Editing a Nanobody Against a Bacterial SUI1 Domain-Containing Protein

The surface covered by this nanobody lay on a bacterial SUI1 domain-containing protein and comprised helical faces, the loops beside them and a short piece of strand. Every structure and binding outcome described here was computed, not measured.

Target sequence: MKRSSTGGLVYSTESGRMCPVCRQALAQCQCKSSAPAPAGDGVARVSRETKGRGGKSVTLVRGLALDPVALGVLGKQLRTACGSGGTVKDGVIEVQGDHCDRIIDTLTKSGHRAKRAGG

Starting nanobody: QVQLQESGGGLVQAGGSLRLSCAASGSIIIILYMGWYRQAPGKLRELVAAILSLGATAYADSVKGRFTISRDNAKNTVYLQMNSLKAEDTAVYYCNAAIRLEEGQRYYWGQGTQVTVSS

Predicted structure:
Amino acid sequence: MKRSSTGGLVYSTESGRMCPVCRQALAQCQCKSSAPAPAGDGVARVSRETKGRGGKSVTLVRGLALDPVALGVLGKQLRTACGSGGTVKDGVIEVQGDHCDRIIDTLTKSGHRAKRAGG
Amino acid sequence: QVQLQESGGGLVQAGGSLRLSCAASGSIIIILYMGWYRQAPGKLRELVAAILSLGATAYADSVKGRFTISRDNAKNTVYLQMNSLKAEDTAVYYCNAAIRLEEGQRYYWGQGTQVTVSS
Repeated sequence: MKRSSTGGLVYSTESGRMCPVCRQALAQCQCKSSAPAPAGDGVARVSRETKGRGGKSVTLVRGLALDPVALGVLGKQLRTACGSGGTVKDGVIEVQGDHCDRIIDTLTKSGHRAKRAGG
Repeated sequence: QVQLQESGGGLVQAGGSLRLSCAASGSIIIILYMGWYRQAPGKLRELVAAILSLGATAYADSVKGRFTISRDNAKNTVYLQMNSLKAEDTAVYYCNAAIRLEEGQRYYWGQGTQVTVSS
């Protein structure tokens, strides 16, 4: 069932043959020793949202400055740690439920800097 | 300056084993993410296995049960144990890491190591 308004990310990966760091085609990627991080300072900003879901909470993680592959693996780790469902879309990790404190704790133990955002 | 050095590639008969290493050197605070990728001629580079700083792992379906990723934090080294190798595993294998440094977070790629599986 295609219910998501942002669905189709999985279907469009065929055109995403570019390196997520240097934005070159994978065959031409020259990230041999170092490359700039993705945009942002790498500090995770963790917030809770309730609208658009019948009043149910979701926890969002932004600003990790990780490529989509790394975000996918981390997103799975966070969902498992929280015992919840979720997704990764548009560079944001989404975990169902109100898990800000647990997510910040898990990210910090993982070596990331993390803070509560939004107030 | 941080560098990634792969080793352990080579020629092996089908059914055999190899162990790849990816050692990170330089002034490193922590390796946040390490992924092994591979690219066969004429194909896209694909994720093989990934490991996060706290040990969470992910594997491509084609290697589950045969490959094991692990890390040695004391040596800043990540390993890929490849068992029950098949001709389809022939590729250049690259390590990729997201590394937290004093000045920020950066991605690094190794130069690649050839794995060739013969019948």

Residues are numbered sequentially along each chain, without an antibody numbering scheme. In the starting model, the binder's CDR1 and CDR2 loops lay against the target from Ala70 to Gln77 and from Lys109 to His112, while framework residues Tyr37 and Leu47 covered target Val69. CDR3 reached target Ser34 and Ala35, Leu64 to Asp67, Gly111 and Arg113. Each step edited the parent, meaning the best binder up to that point.

Step 1. L32K+Y33H+L52P was expected to weaken the complex greatly. In the parent, Leu32 and Tyr33 of CDR1 had rested on target Gly111 and His112 and on Ala70 and Val73, respectively, and Leu52 of CDR2 on target Val73, Leu74 and Gln77. The variant could not be placed reliably. Added polarity and a backbone-constraining proline may have disrupted this largely nonpolar packing, but no single edit could be blamed. The parent was kept.

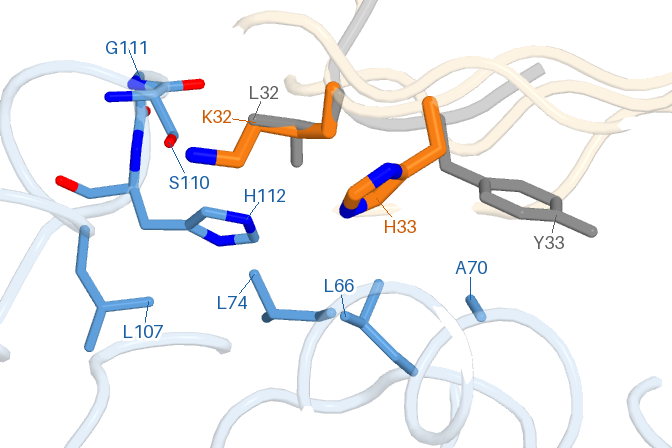
L32K and Y33H, overlaid on the parent's pose near target Ala70, Leu74, Gly111 and His112, with old side chains gray, new ones orange and target residues blue. Throughout, dashed lines are the polar contacts of just the one model drawn; the discussion ignores those that don't recur across predictions.

Step 2. Following Y33F, the binder was predicted to hold the target more tightly. Tyr33 had lain against target Ala70 and Val73, whereas Phe33 lay against Val69 and Ala70. These helical residues offer no side-chain partner for a hydroxyl, so a plain ring may have suited them better in this parent. Phe33 was carried forward.

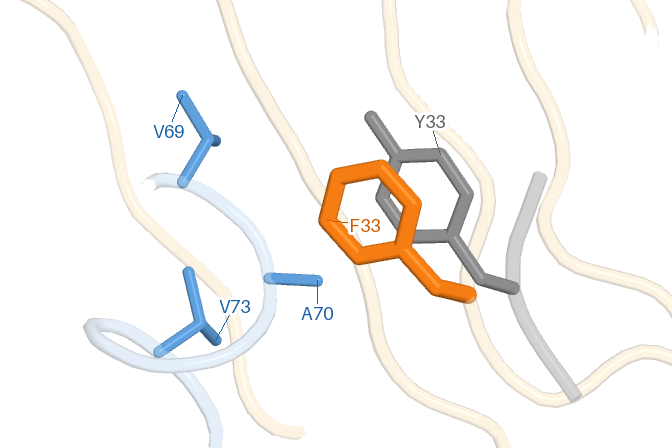
Y33F beside target Val69, Ala70 and Val73.

Step 3. There was reason to expect that R100Y made binding much weaker. Arg100 of CDR3 had donated a hydrogen bond to the backbone of target Gly111 and leaned against target Arg113, despite their like charges. With tyrosine, no dependable binding pose emerged. A rigid ring probably could not reproduce the reach and bonding geometry of arginine, and the edit was dropped.

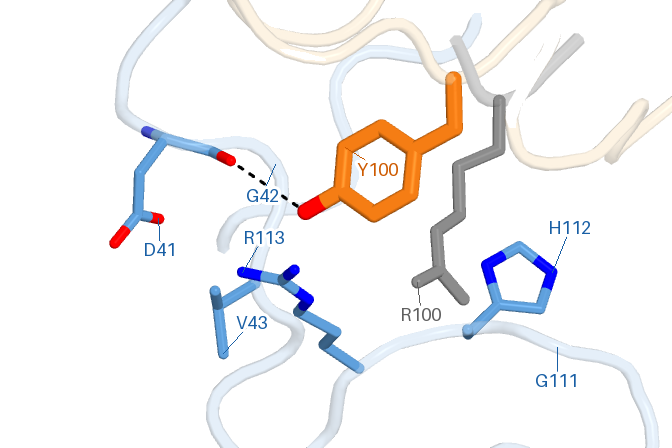
R100Y near target Gly111, His112 and Arg113.

Step 4. In terms of predicted binding, S53F was neither a gain nor a loss. Ser53 of CDR2 had hydrogen-bonded to the backbone of target Ser110, and Phe53 packed against that residue instead. The binder shifted, and its Ile30 left target Gly111. The new packing apparently just balanced what was given up, so Ser53 stayed.

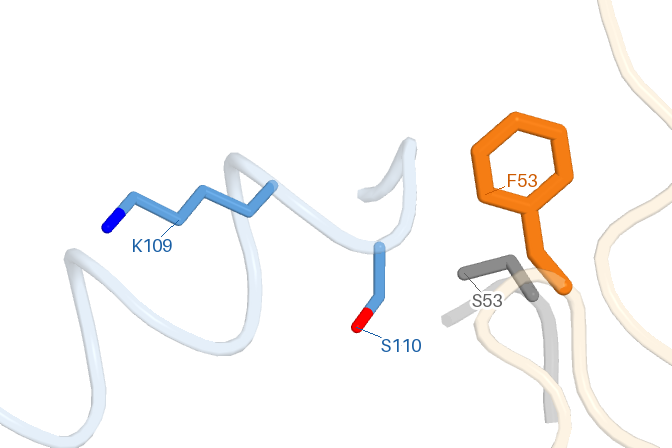
S53F beside target Lys109 and Ser110.

Step 5. Y107I was expected to weaken the complex. Tyr107 of CDR3 had contacted target Pro38, Leu66 and Asp67, hydrogen-bonding to the backbone and side chain of Asp67. Isoleucine, shorter and without a hydroxyl, only packed against Asp67. Binder Phe33 moved from target Val69 to Val73, which binder Ala58 also reached, but this evidently did not compensate. The parent was retained.

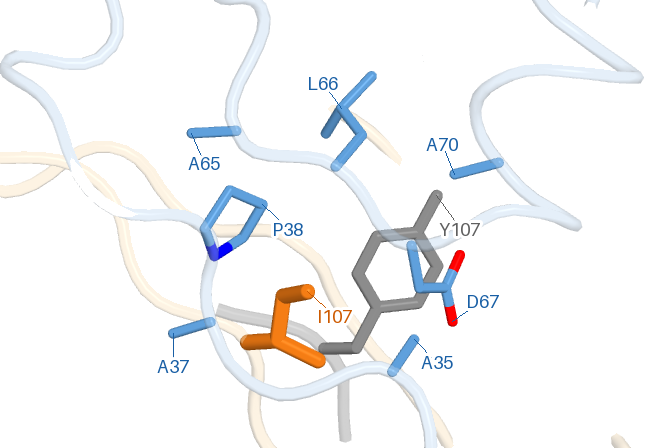
Y107I among target Pro38, Leu66 and Asp67.

Step 6. With F33M+A56P+Y107R, the binder was predicted to bind less tightly. Met33 kept target Ala70 but lost Val69, and Pro56 of CDR2 touched target Gln77 as alanine had. Arg107 merely grazed target Asp67 and nearby loop residues, forming no salt bridge to replace the tyrosine's bonds. In the shifted pose, binder Tyr37 gained a hydrogen bond to target Asp67, while binder Leu52 left target Gln77 and binder Gln105 lost its bond to target Leu64. The loss could not be apportioned, and all three edits were discarded.

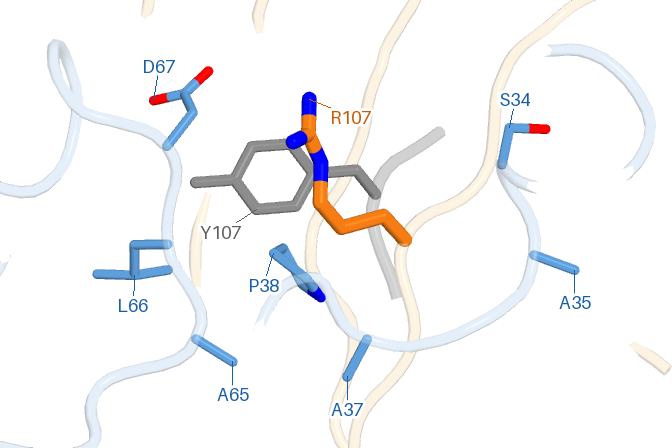
Y107R near target Ser34, Ala35, Pro38 and Asp67.

Step 7. There was reason to expect that Y108H made binding neither stronger nor weaker. Tyr108 of CDR3 had no persistent contact with the target in this parent, and histidine made none either. A side chain at the margin of an interface often tolerates such an exchange. Tyr108 remained.

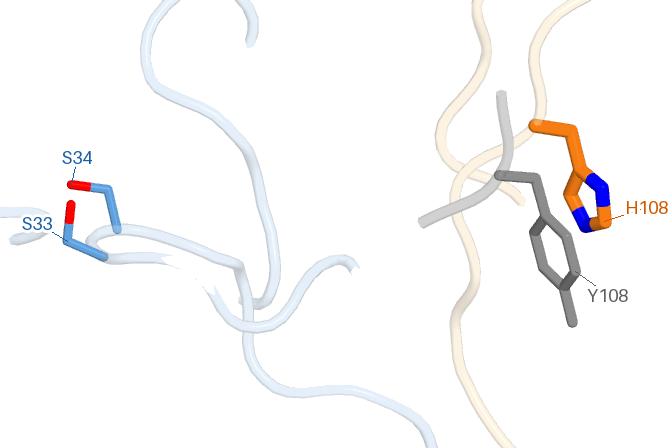
Y108H near target Ser33 and Ser34.

Step 8. For modelled binding, Q105Y was a setback relative to the parent. Gln105 of CDR3 had hydrogen-bonded to the backbone of target Leu64 and Ala65. Tyr105 instead lay on target Gly42 and bonded to His112 and the backbone of Arg113, while binder Ala58 met target Val73. The large ring may have displaced the binder unfavorably, since the pose moved, but the contacts alone did not explain the decline. The edit was not kept.

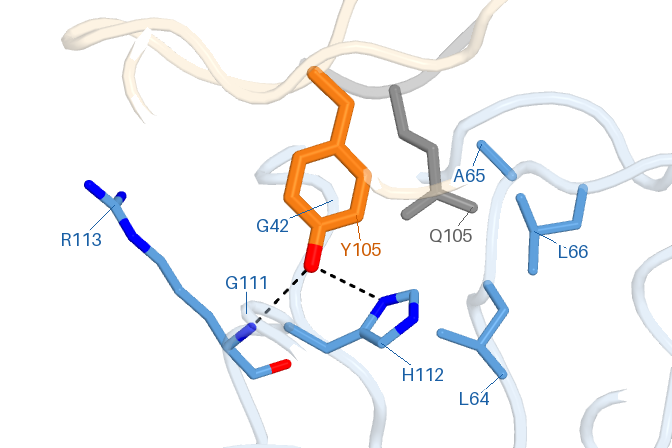
Q105Y among target Gly42, Leu64, Ala65, His112 and Arg113.

Step 9. A50K was expected to leave the strength of the complex about unchanged. Ala50 of CDR2 had only brushed target Val73, whereas lysine stretched across target Val69 and Ala70 to form a salt bridge with Asp67. The binder shifted, however, and its Phe33, Leu52 and Tyr107 lost target Val69, Gln77 and Leu66, respectively. The charge pair seemed to have been paid for in packing, and Ala50 was retained.

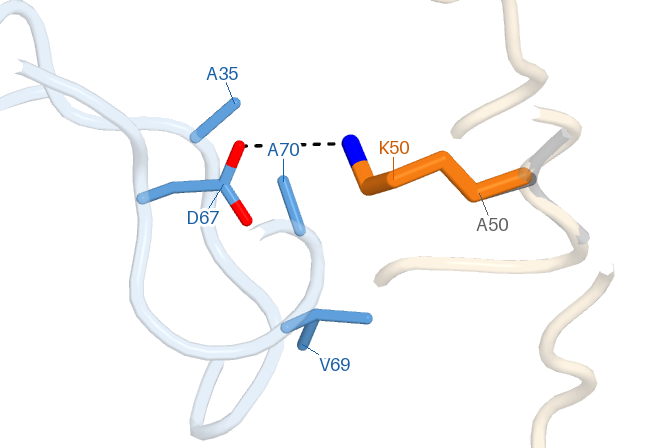
A50K near target Asp67, Val69 and Ala70, with the parent overlaid on the new pose.

Step 10. Following L32S, the binder was predicted to bind far less tightly, and the model no longer settled on a trustworthy pose. Leu32 had covered target Gly111 and His112. Glycine leaves its backbone open to close packing, which a small polar serine probably could not supply. This agreed with step 1, where leucine was also removed, and here the edit stood alone. Leu32 stayed.

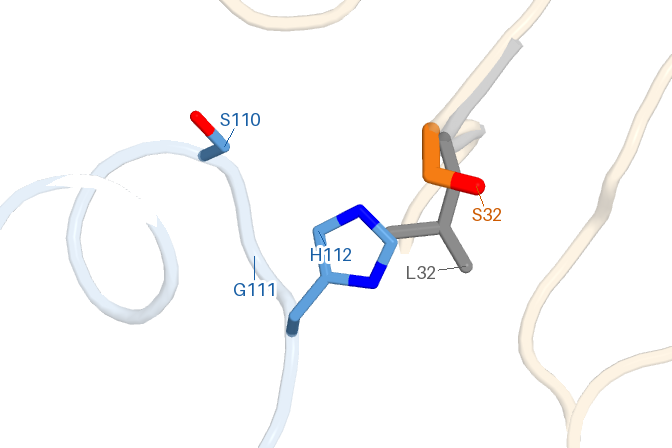
L32S beside target Ser110, Gly111 and His112, overlaid on the parent's pose.

Step 11. There was reason to expect that R100N made binding much weaker. Asn100 scarcely reached target Gly111, keeping neither the arginine's hydrogen bond there nor its packing on target Arg113. Binder Phe33 also lost target Val69, and binder Gln105 its bond to target Leu64. Asparagine can donate hydrogen bonds but was presumably too short to do so here. The parent was kept.

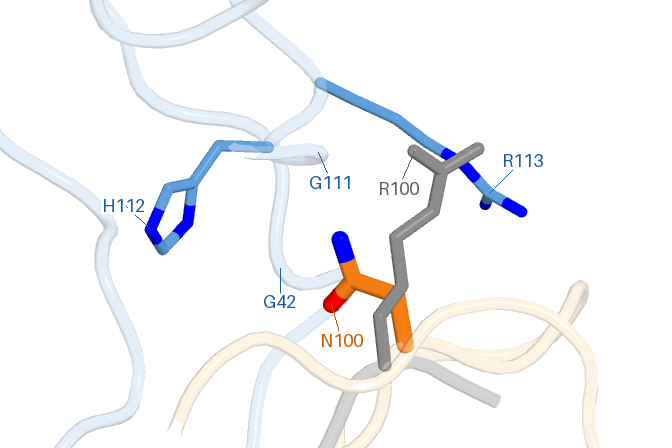
R100N near target Gly111, His112 and Arg113.

Step 12. In terms of predicted binding, A56F was an improvement over the parent. Ala56 had touched only target Gln77, while phenylalanine spread over Val73, Lys76 and Gln77. Lysine and glutamine have hydrocarbon stems on which a ring can rest, so the gain plausibly came from covering more of this helix. As the pose adjusted, binder Ala58 reached target Val73, and binder Gln105 lost its bond to target Leu64. Phe56 joined Phe33 in the new parent.

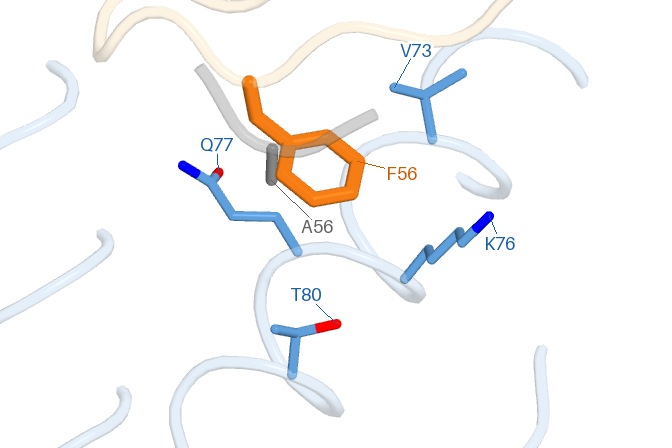
A56F beside target Val73, Lys76, Gln77 and Thr80.

Step 13. Y107L was expected to weaken the complex. Leu107 preserved the main-chain hydrogen bond that Tyr107 made with target Ala35 in this parent, and it still touched target Asp67. It gave up the hydrogen bonds to Asp67 and the packing on target Pro38 and Leu66, and the pose moved. As in step 5, an aliphatic side chain seemed unable to replace the tyrosine on its own. The edit was dropped.

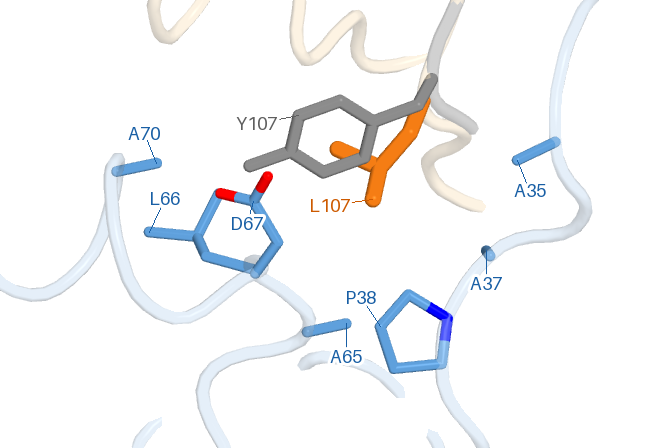
Y107L among target Ala35, Pro38, Leu66 and Asp67.

Step 14. After F33I+Q105T+Y107S, the binder was predicted to bind less tightly. Phe33 had by now settled on target Ala70 and Val73, of which Ile33 kept only Ala70. Thr105 touched target Ala65 without the glutamine's backbone hydrogen bond, and Ser107 only skimmed target Ser33 to Ala35 and Asp67. With the shift in pose, binder Ser53 lost its packing on target Ser110, and binder Phe56 left target Val73. Contacts had thinned widely, with no one edit shown to be responsible. The parent stood.

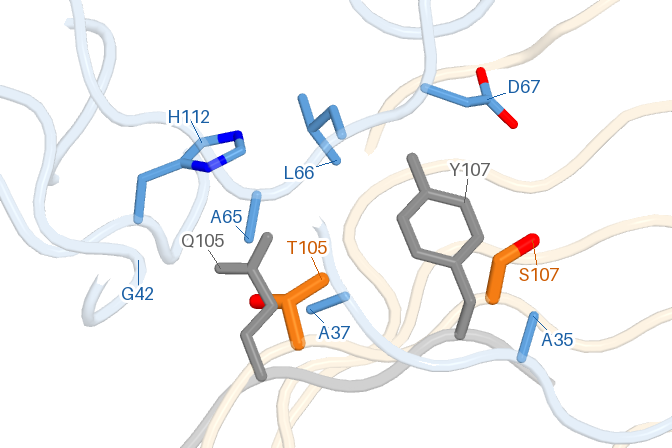
Y107S and Q105T near target Ala35, Ala65, Leu66 and Asp67.

Step 15. There was reason to expect that R100E made binding weaker. Glutamate replaced the like-charge pairing with a salt bridge to target Arg113, but the packing on that residue and the hydrogen bond to target Gly111 disappeared, and the binder shifted. Glutamate cannot donate to a backbone carbonyl. The salt bridge may explain why the predicted loss was milder than with tyrosine or asparagine, yet arginine's reach and donor group appeared to matter more than charge matching. Arg100 was retained.

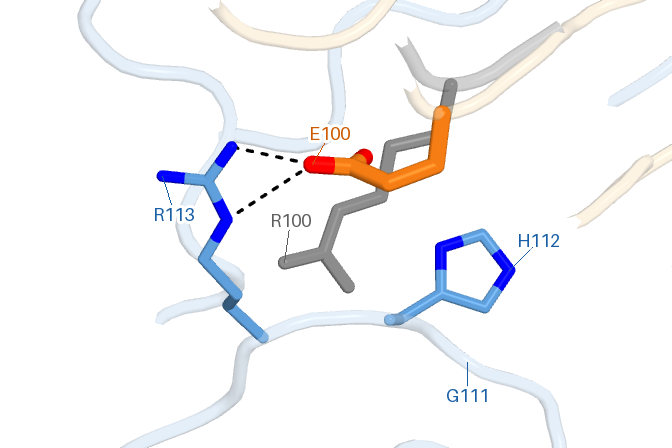
R100E beside target Gly111, His112 and Arg113.

Step 16. For modelled binding, A58D+Q105I+Y107S was an advance on the parent. Asp58 of CDR2 kept the alanine's contact with target Val73 and added packing and a salt bridge with target Lys76. Ile105 rested on target Ala65 without a hydrogen bond, and Ser107 made no lasting contact. The pose shifted, and binder Tyr108 left target Ser34, which it had touched in this parent. The salt bridge was a plausible source of the gain, but no edit was tested alone. Comparison with step 14 showed that the fate of a variant carrying Ser107 depended on its accompanying edits. All three were carried forward.

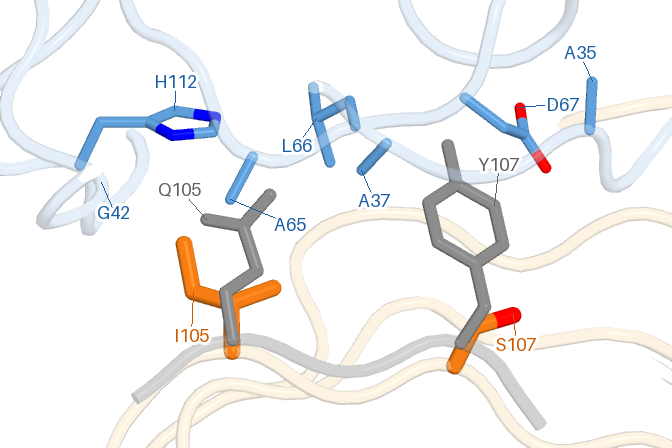
Y107S and Q105I near target Ala35, Ala65, Leu66 and Asp67.

Step 17. F33Y was expected to leave the complex about as strong as before. Both rings lay against target Ala70 and Val73, although the pose moved. The predicted advantage of phenylalanine in step 2 thus seemed to depend on the rest of the interface, which had since changed. Phe33 was kept.

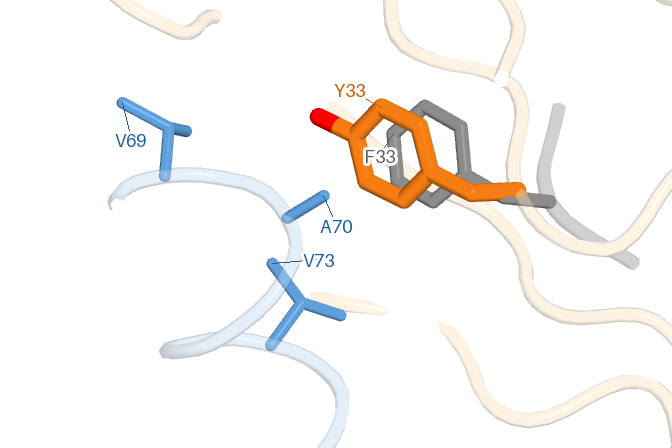
F33Y beside target Val69, Ala70 and Val73.

The best design was that of step 16, carrying Y33F+A56F+A58D+Q105I+Y107S. Its interface was modelled with confidence, and it was predicted to bind far better than the starting nanobody.

Final nanobody: QVQLQESGGGLVQAGGSLRLSCAASGSIIIILFMGWYRQAPGKLRELVAAILSLGFTDYADSVKGRFTISRDNAKNTVYLQMNSLKAEDTAVYYCNAAIRLEEGIRSYWGQGTQVTVSS

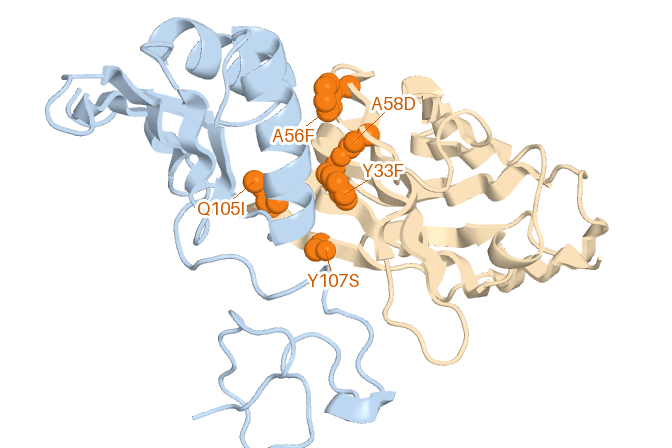
The final complex, with the target pale blue, the binder pale orange and the side chains that differ from the start shown as orange spheres.

The predictions favored broad, largely nonpolar coverage of the target helix from Val69 to Gln77. On the binder, this meant an aromatic ring at 33, phenylalanine at 56 and the retained Leu52, supported by framework Tyr37 and Leu47. Aspartate at 58, paired with target Lys76, belonged to the best combination, although its separate worth was unknown. Around target Gly111, the predictions favored leucine at binder position 32 and a long hydrogen-bond donor, arginine, at 100, even beside target Arg113.

Binder positions 50, 53 and 108 each tolerated the substitution tried. Tyr107 was preferred to isoleucine or leucine, but proved dispensable when serine came with Asp58 and Ile105. The changes to avoid, by these predictions, were a small polar residue at 32, replacement of Arg100, tyrosine at 105 and an isolated aliphatic swap at 107. A new salt bridge brought no predicted gain where it cost existing packing or a backbone hydrogen bond without other edits to compensate.